# Fitting a helical minibinder to a Paracoccus head-tail adaptor protein

The binder covered a surface of the Paracoccus head-tail adaptor protein made of a helix near the N-terminus and neighboring strands and loops. Nonpolar side chains made up much of this patch, with charged groups around them.

Target sequence: MTFDYTRLRATADRLIGRFGKPATLTRSTAPAGAPQYPWDEVTPSQPVTQSFTVTVVEDKATVRYSRADEGALIPRSVRVLTIATDGEAPRMGDRIILADRPHEIVLVSPLQPGATLLLHEAEISA

The starting minibinder had 84 residues and met this surface with two helices.

Starting sequence: DDEFEEDMRELIKEIRYIMKVVRKMRRRARKKRRDSKDSKDSKAIRALFHHFKKLEKFLRILFKIFFEYMDEFEEDEDEDDDDQ

A model of the two together, with the target as the first chain:
Amino acid sequence: MTFDYTRLRATADRLIGRFGKPATLTRSTAPAGAPQYPWDEVTPSQPVTQSFTVTVVEDKATVRYSRADEGALIPRSVRVLTIATDGEAPRMGDRIILADRPHEIVLVSPLQPGATLLLHEAEISA
Amino acid sequence: DDEFEEDMRELIKEIRYIMKVVRKMRRRARKKRRDSKDSKDSKAIRALFHHFKKLEKFLRILFKIFFEYMDEFEEDEDEDDDDQ
Repeated sequence: MTFDYTRLRATADRLIGRFGKPATLTRSTAPAGAPQYPWDEVTPSQPVTQSFTVTVVEDKATVRYSRADEGALIPRSVRVLTIATDGEAPRMGDRIILADRPHEIVLVSPLQPGATLLLHEAEISA
Repeated sequence: DDEFEEDMRELIKEIRYIMKVVRKMRRRARKKRRDSKDSKDSKAIRALFHHFKKLEKFLRILFKIFFEYMDEFEEDEDEDDDDQ
């Protein structure tokens, strides 16, 4: 019998909802490249910013290792969020607001066995 | 507070059930791999193991979230119980 991925996703959303918190995800996209007449424009090209709400849990005491130029492993402290699927899917370059501070998402790792997405992990900047 | 703790116990029970189901399916896949004589079965079995590795990571993430939260809660309440 195939495993019920919809139930697994619902369990993850429930757990992240109970232990996590809402956060604002913002995404800036370039405006559509629609042509404008030169006489009609005072050339403001502002990016479009969208806001979404996502539910996140910050992973505690996360240490990752990076290789130094000499080949030695150097520990680094990273901030990792687990993000529920009931909101907008995060992308690299999005910003997430935590404690009224924006943080850039620098890496997104979807967890998707087969066709069903269960959660995202996201590394954020300081 | 009692309702909160009961909800958390129900979540841990569900997580444990899912862990047991995944382990059982993994054992069945290992048996199929040992008993398989067909290369077509080998490809399907390898895909199945990749699938279960993803599910194991999923469960580790959920378990870590739940127990890290409960450890903080229990440390605050169990501070006086240390003769064990």

Each round mutated the best design so far and was compared with it. All structures and outcomes here were computed by a model, and none was verified in the laboratory.

## Round 1: V21Y + Y69A

V21, in the binder's first helix, rested against target F3, and Y69, in its second helix, against target F19. The double mutant was expected to be a stronger binder and became the best design so far.

Both new residues kept those partners. Binder F4 also reached target F19, while binder M25 left target F3. Tyrosine may have offered F3 a broader, aromatic surface, but neither mutation was tested alone.

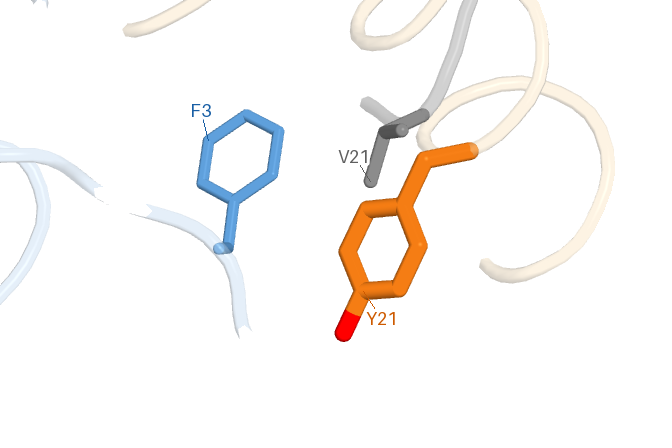
V21Y beside target F3, with the old binder laid onto the new pose, the old side chain gray, the new one orange and the target blue. In every panel, a dashed line is a polar contact in that particular model; some don't hold up in repeat predictions, and the text doesn't count them.

## Round 2: K54L

K54, in the second helix, lay against target P113. Predicted binding was essentially unchanged, so lysine stayed.

Leucine touched target L111 as well as P113. This nonpolar pairing looked reasonable, but an added contact need not improve an interface as a whole.

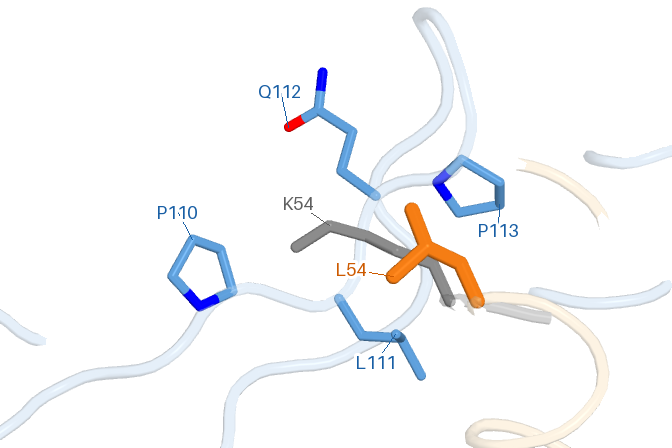
K54L with target P110, L111, Q112 and P113.

## Round 3: E14P + E75D

E14, in the first helix, formed a salt bridge with target R7, whereas E75, in the second, had no lasting target contact. The result was expected to be a weaker binder and was dropped.

Neither new residue held a steady contact. Proline was the likelier cause, since it removed the charge pair and lacks the backbone hydrogen bond donor that a helix needs, although its effect was not isolated.

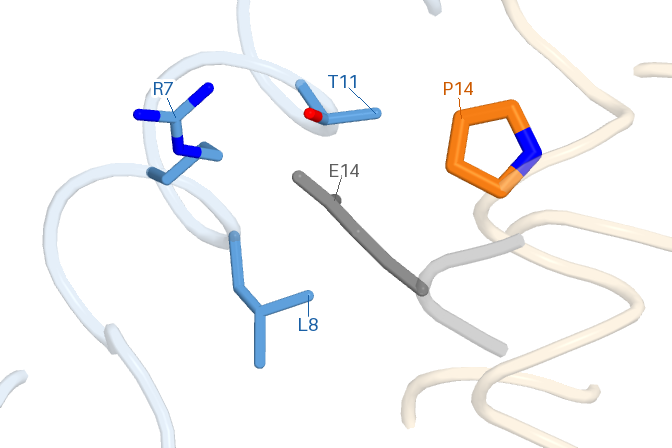
E14P with target R7, L8 and T11.

## Round 4: E68R

In the second helix, E68 touched target K60 and sat near the like charge of target D59. The mutant was expected to bind about as well and was not kept.

Arginine hydrogen-bonded to the backbone of target E58, while binder I65 lost target T82. Any relief of repulsion may have been offset by placing a positive charge near target K60.

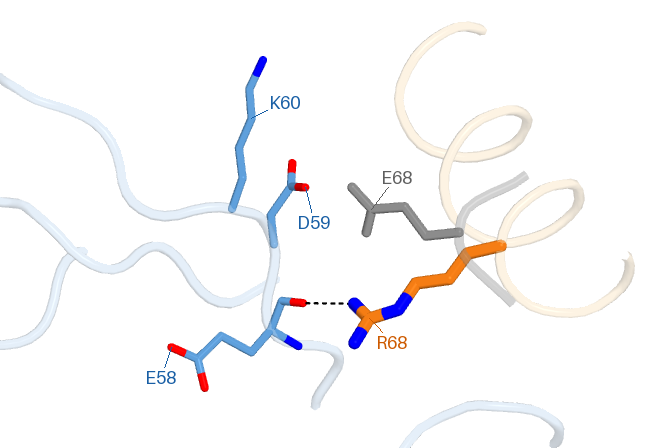
E68R with target E58, D59 and K60.

## Round 5: L11Y

L11, in the first helix, only grazed target T11 and L15. The mutation made no clear difference to predicted binding, and leucine remained.

Tyrosine reached target R14, L15 and F19 and hydrogen-bonded to the R14 backbone. However, binder F4, L55 and I65 each lost a partner, so fitting the larger ring may have cost as much as it gained.

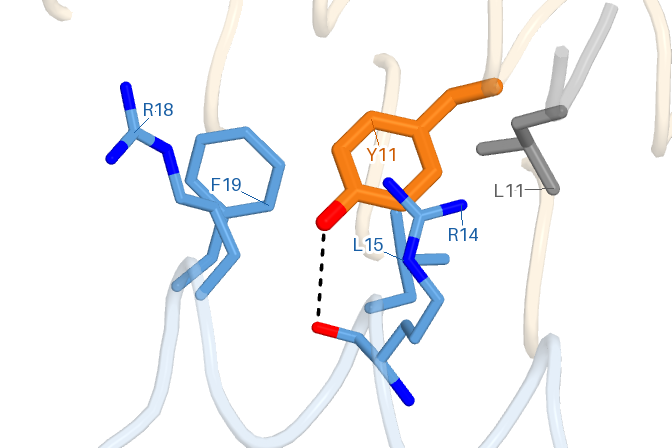
L11Y with target R14, L15, R18 and F19, the old binder laid onto the new pose.

## Round 6: F4M + F58V

F4, in the first helix, touched target R18 and F19. F58, in the second, nestled among target L8, A12, L111, L118 and L119. A weaker binder was predicted, and both phenylalanines stayed.

M4 kept only target R18, and V58 only target L111 and L118. Valine was probably too small to span this hydrophobic pocket, though F4M could have shared the blame.

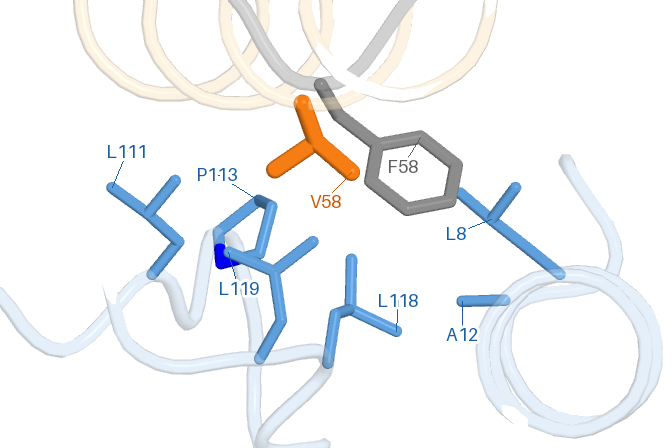
F58V with target L8, A12, L111, P113, L118 and L119.

## Round 7: L55F + E68L

On the second helix, L55 contacted target F3, Y5 and P113, and E68 lay beside target D59 and K60. This pair was expected to make a weaker binder and was discarded.

The binder could not be placed reliably, so no new contacts could explain the result. Crowding by phenylalanine was one possibility, and leucine among charged neighbors another.

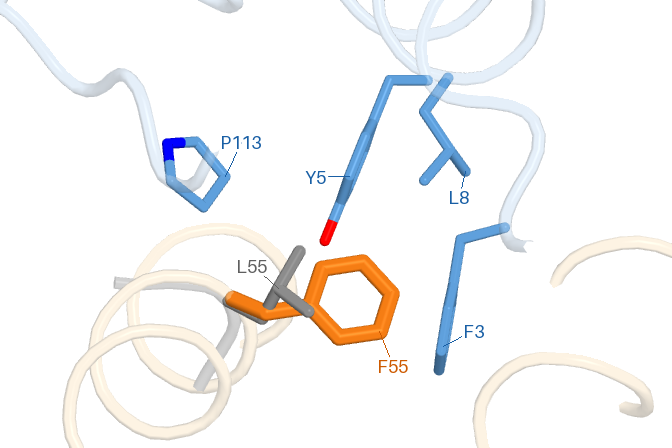
L55F with target F3, Y5, L8 and P113.

## Round 8: I65M

I65, in the second helix, fitted against target L15, F19, V57 and T82. With methionine there, the design was expected to be a weaker binder, so isoleucine stayed.

Methionine kept target V57 and reached I16 but lost the other partners. Its flexible, unbranched chain seemed to fill this hollow less well.

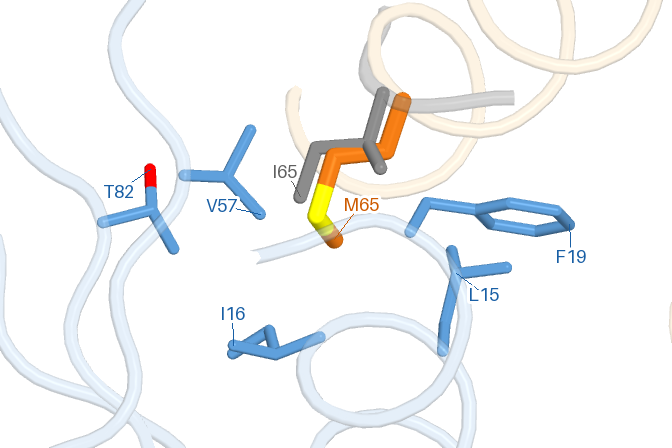
I65M with target L15, I16, F19, V57 and T82.

## Round 9: I18V + H51E

I18, in the first helix, touched target F3 and L8. H51, in the second, lay against target Y5 and P113 and hydrogen-bonded to Y5. The prediction was a stronger binder, and both mutations were carried forward.

The new residues preserved these interactions, while binder L11, E14 and Y17 gained contact with target L15, T11 and R7, respectively. Valine may have let the first helix settle closer, or glutamate may have better suited the hydroxyl of target Y5. Their effects were not separated.

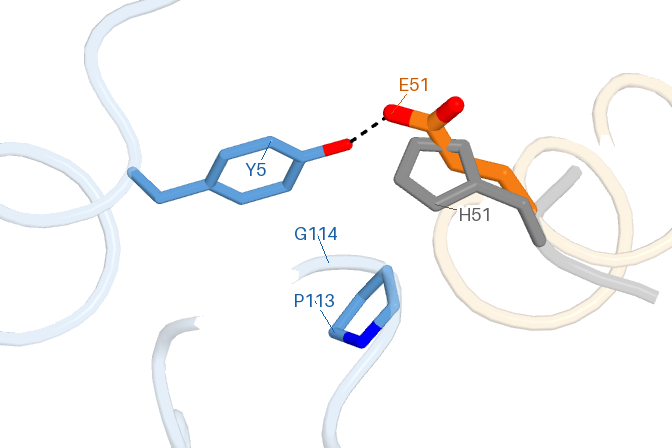
H51E with target Y5, P113 and G114.

## Round 10: Y21E

Binder Y21 had leaned on target F3 since round 1. Replacing it was expected to give a weaker binder, and tyrosine was retained.

Glutamate still touched F3, so the partner alone did not explain the decline. A charged carboxylate was presumably a poorer neighbor for that ring than another aromatic ring.

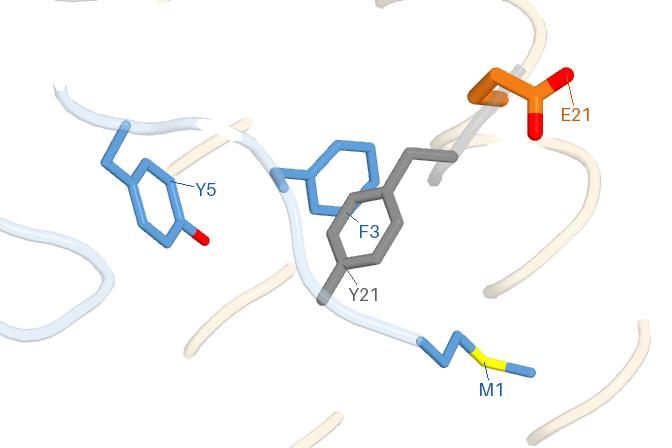
Y21E with target M1, F3 and Y5.

## Round 11: K54L

Binder K54 now contacted both target L111 and P113. The mutant was expected to be a stronger binder and became the best design so far.

Leucine kept both partners, plausibly covering them without the cost of shielding a charge from water. Binder E3 gained a backbone hydrogen bond to target R18, and binder D7 reached target F19. The same mutation had been neutral in round 2, suggesting that its value depended on I18V, H51E or both.

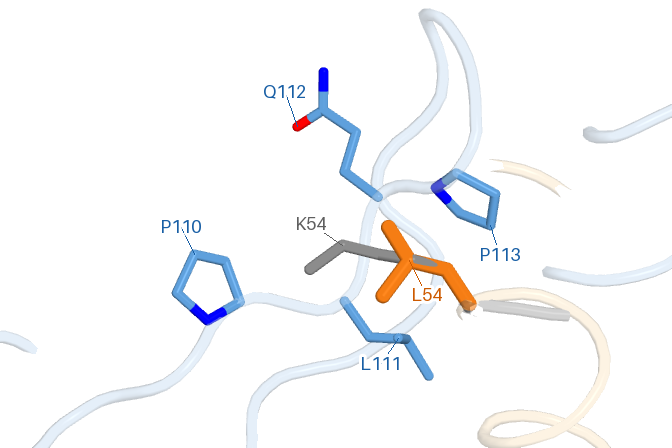
K54L beside target P110, L111, Q112 and P113.

## Round 12: V18A

V18, in the first helix, sat against target L8. The alanine variant was expected to be a far weaker binder and was rejected.

Alanine lost L8 and merely brushed target F3, and the hydrogen bonds from binder E3 to target R18 and binder E14 to target T11 disappeared. Isoleucine and valine had both reached L8, so alanine probably left a gap that unsettled the helix.

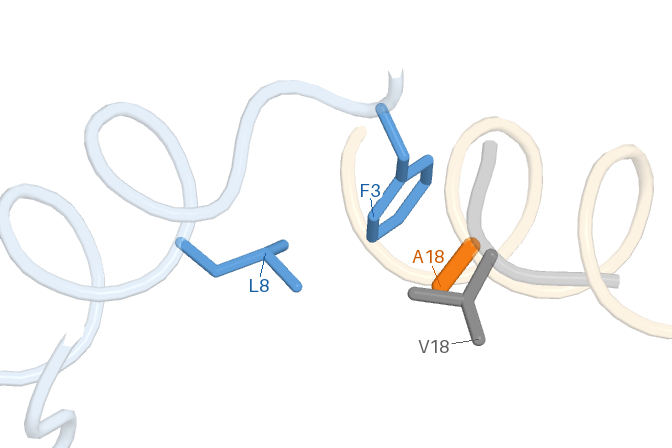
V18A with target F3 and L8.

## Round 13: E51L

E51, in the second helix, touched target Y5 and P113 and hydrogen-bonded to Y5. A much weaker binder was predicted, so glutamate stayed.

Leucine kept both neighbors but could not form the hydrogen bond, and binder E3 and D7 lost contacts too. Histidine and glutamate had each made that bond, suggesting that target Y5 needed a polar partner here.

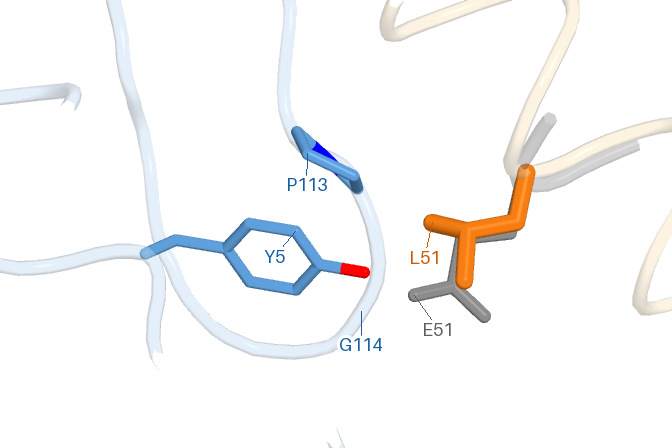
E51L with target Y5, P113 and G114.

## Round 14: E10F + V18A

On the first helix, E10 touched target T11 and formed a salt bridge with target R14, while V18 met target L8. The combination was expected to be a weaker binder and was set aside.

F10 lay against R14 without the charge pair, and A18 hardly reached L8. V18A could have accounted for the decline, which was milder than in round 12, so E10F was not shown to be harmful itself.

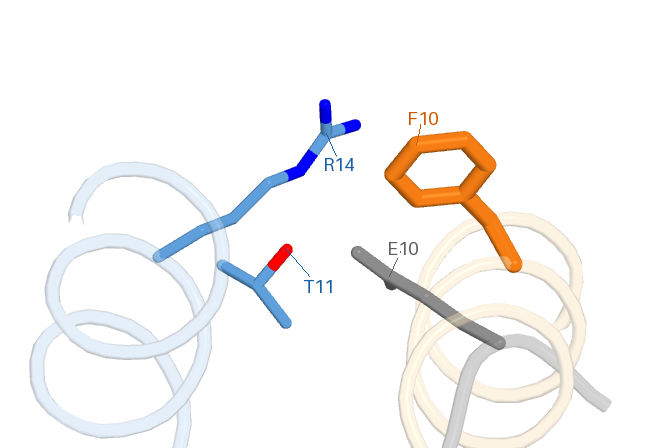
E10F with target T11 and R14.

## Round 15: K64H + E72Y

K64 and E72, in the second helix, formed salt bridges with target D59 and K60, respectively. Changing both was expected to yield a weaker binder, and neither mutation was kept.

Histidine only skimmed D59, and tyrosine found no stable partner. Losing complementary charges along this target loop was the likely cause, though each bridge's share was unknown.

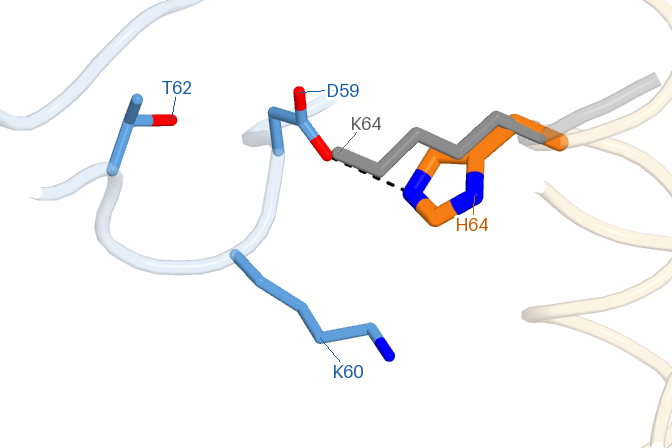
K64H with target D59, K60 and T62.

## Round 16: E10F + Y17R

Binder E10 paired with target R14 and touched T11. Y17, also in the first helix, contacted target F3, D4 and R7 and hydrogen-bonded to the D4 backbone. This design was expected to be a weaker binder and was dropped.

F10 kept its neighbors but lost the salt bridge. R17 lost target D4 and brought a positive charge close to target R7. Either mutation could have worsened the match to this arginine-rich target helix.

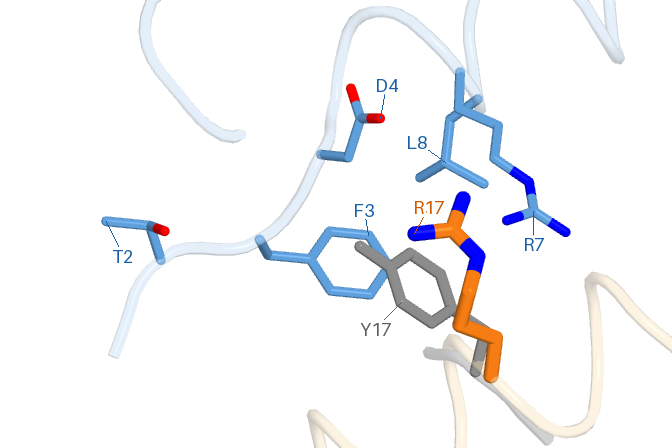
Y17R with target T2, F3, D4, R7 and L8.

## Round 17: K13R

K13, in the first helix, made only glancing contact with target R7. Expected binding stayed about level, and lysine was retained.

Arginine's contact was equally faint. Keeping the same charge at the rim probably changed little for the target.

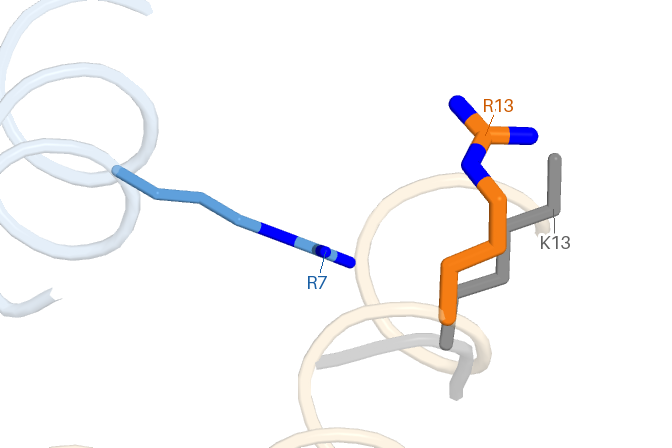
K13R with target R7.

## Round 18: I65L

Binder I65 now rested on target F19, V57 and T82. The leucine variant was expected to be a weaker binder and was not adopted.

Of those partners, leucine kept only V57. The two side chains are isomers, so this result, like that for methionine, pointed to a preference for isoleucine's branching near the backbone.

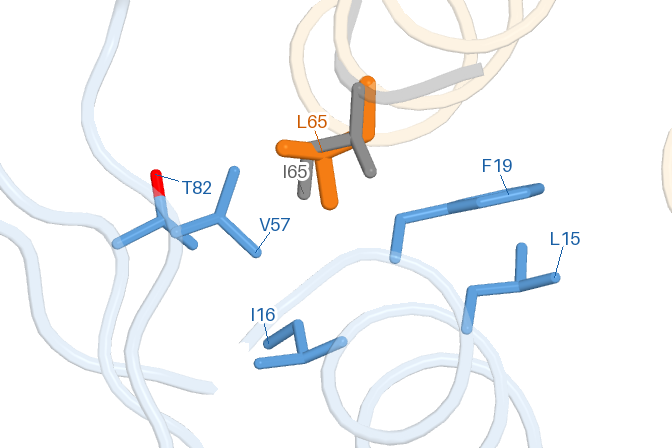
I65L with target L15, I16, F19, V57 and T82.

## What the predictions favored

The best design overall came from round 11 and carried I18V + V21Y + H51E + K54L + Y69A. It was expected to be a far stronger binder than the starting design, and its interface was predicted with confidence.

Final sequence: DDEFEEDMRELIKEIRYVMKYVRKMRRRARKKRRDSKDSKDSKAIRALFHEFKLLEKFLRILFKIFFEAMDEFEEDEDEDDDDQ

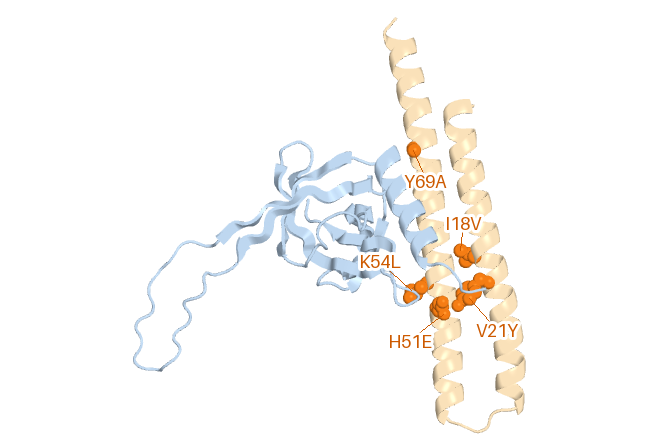
The final complex, with the target pale blue, the binder pale orange and side chains that differ from the start as orange spheres.

The predictions favored a closely fitted hydrophobic center. The clearest cases were a binder side chain larger than alanine at 18 to reach target L8, isoleucine at 65 against target F19, V57 and T82, and, in the later background, leucine at 54 over target L111 and P113. Tyrosine at 21 suited target F3. Binder F58 in the leucine-lined pocket, L55 and Y17 also appeared worth keeping, though they were changed only in pairs.

Around that center, the predictions favored a hydrogen-bonding residue at binder position 51 for target Y5. Paired mutations also pointed to complementary charges: binder E14 for target R7, and binder K64 and E72 for target D59 and K60. The changes to avoid were shrinking or reshaping the central side chains so that they lost their partners, placing glutamate at 21 or leucine at 51, and, less certainly, putting proline in the first helix or arginine at 17 beside target R7.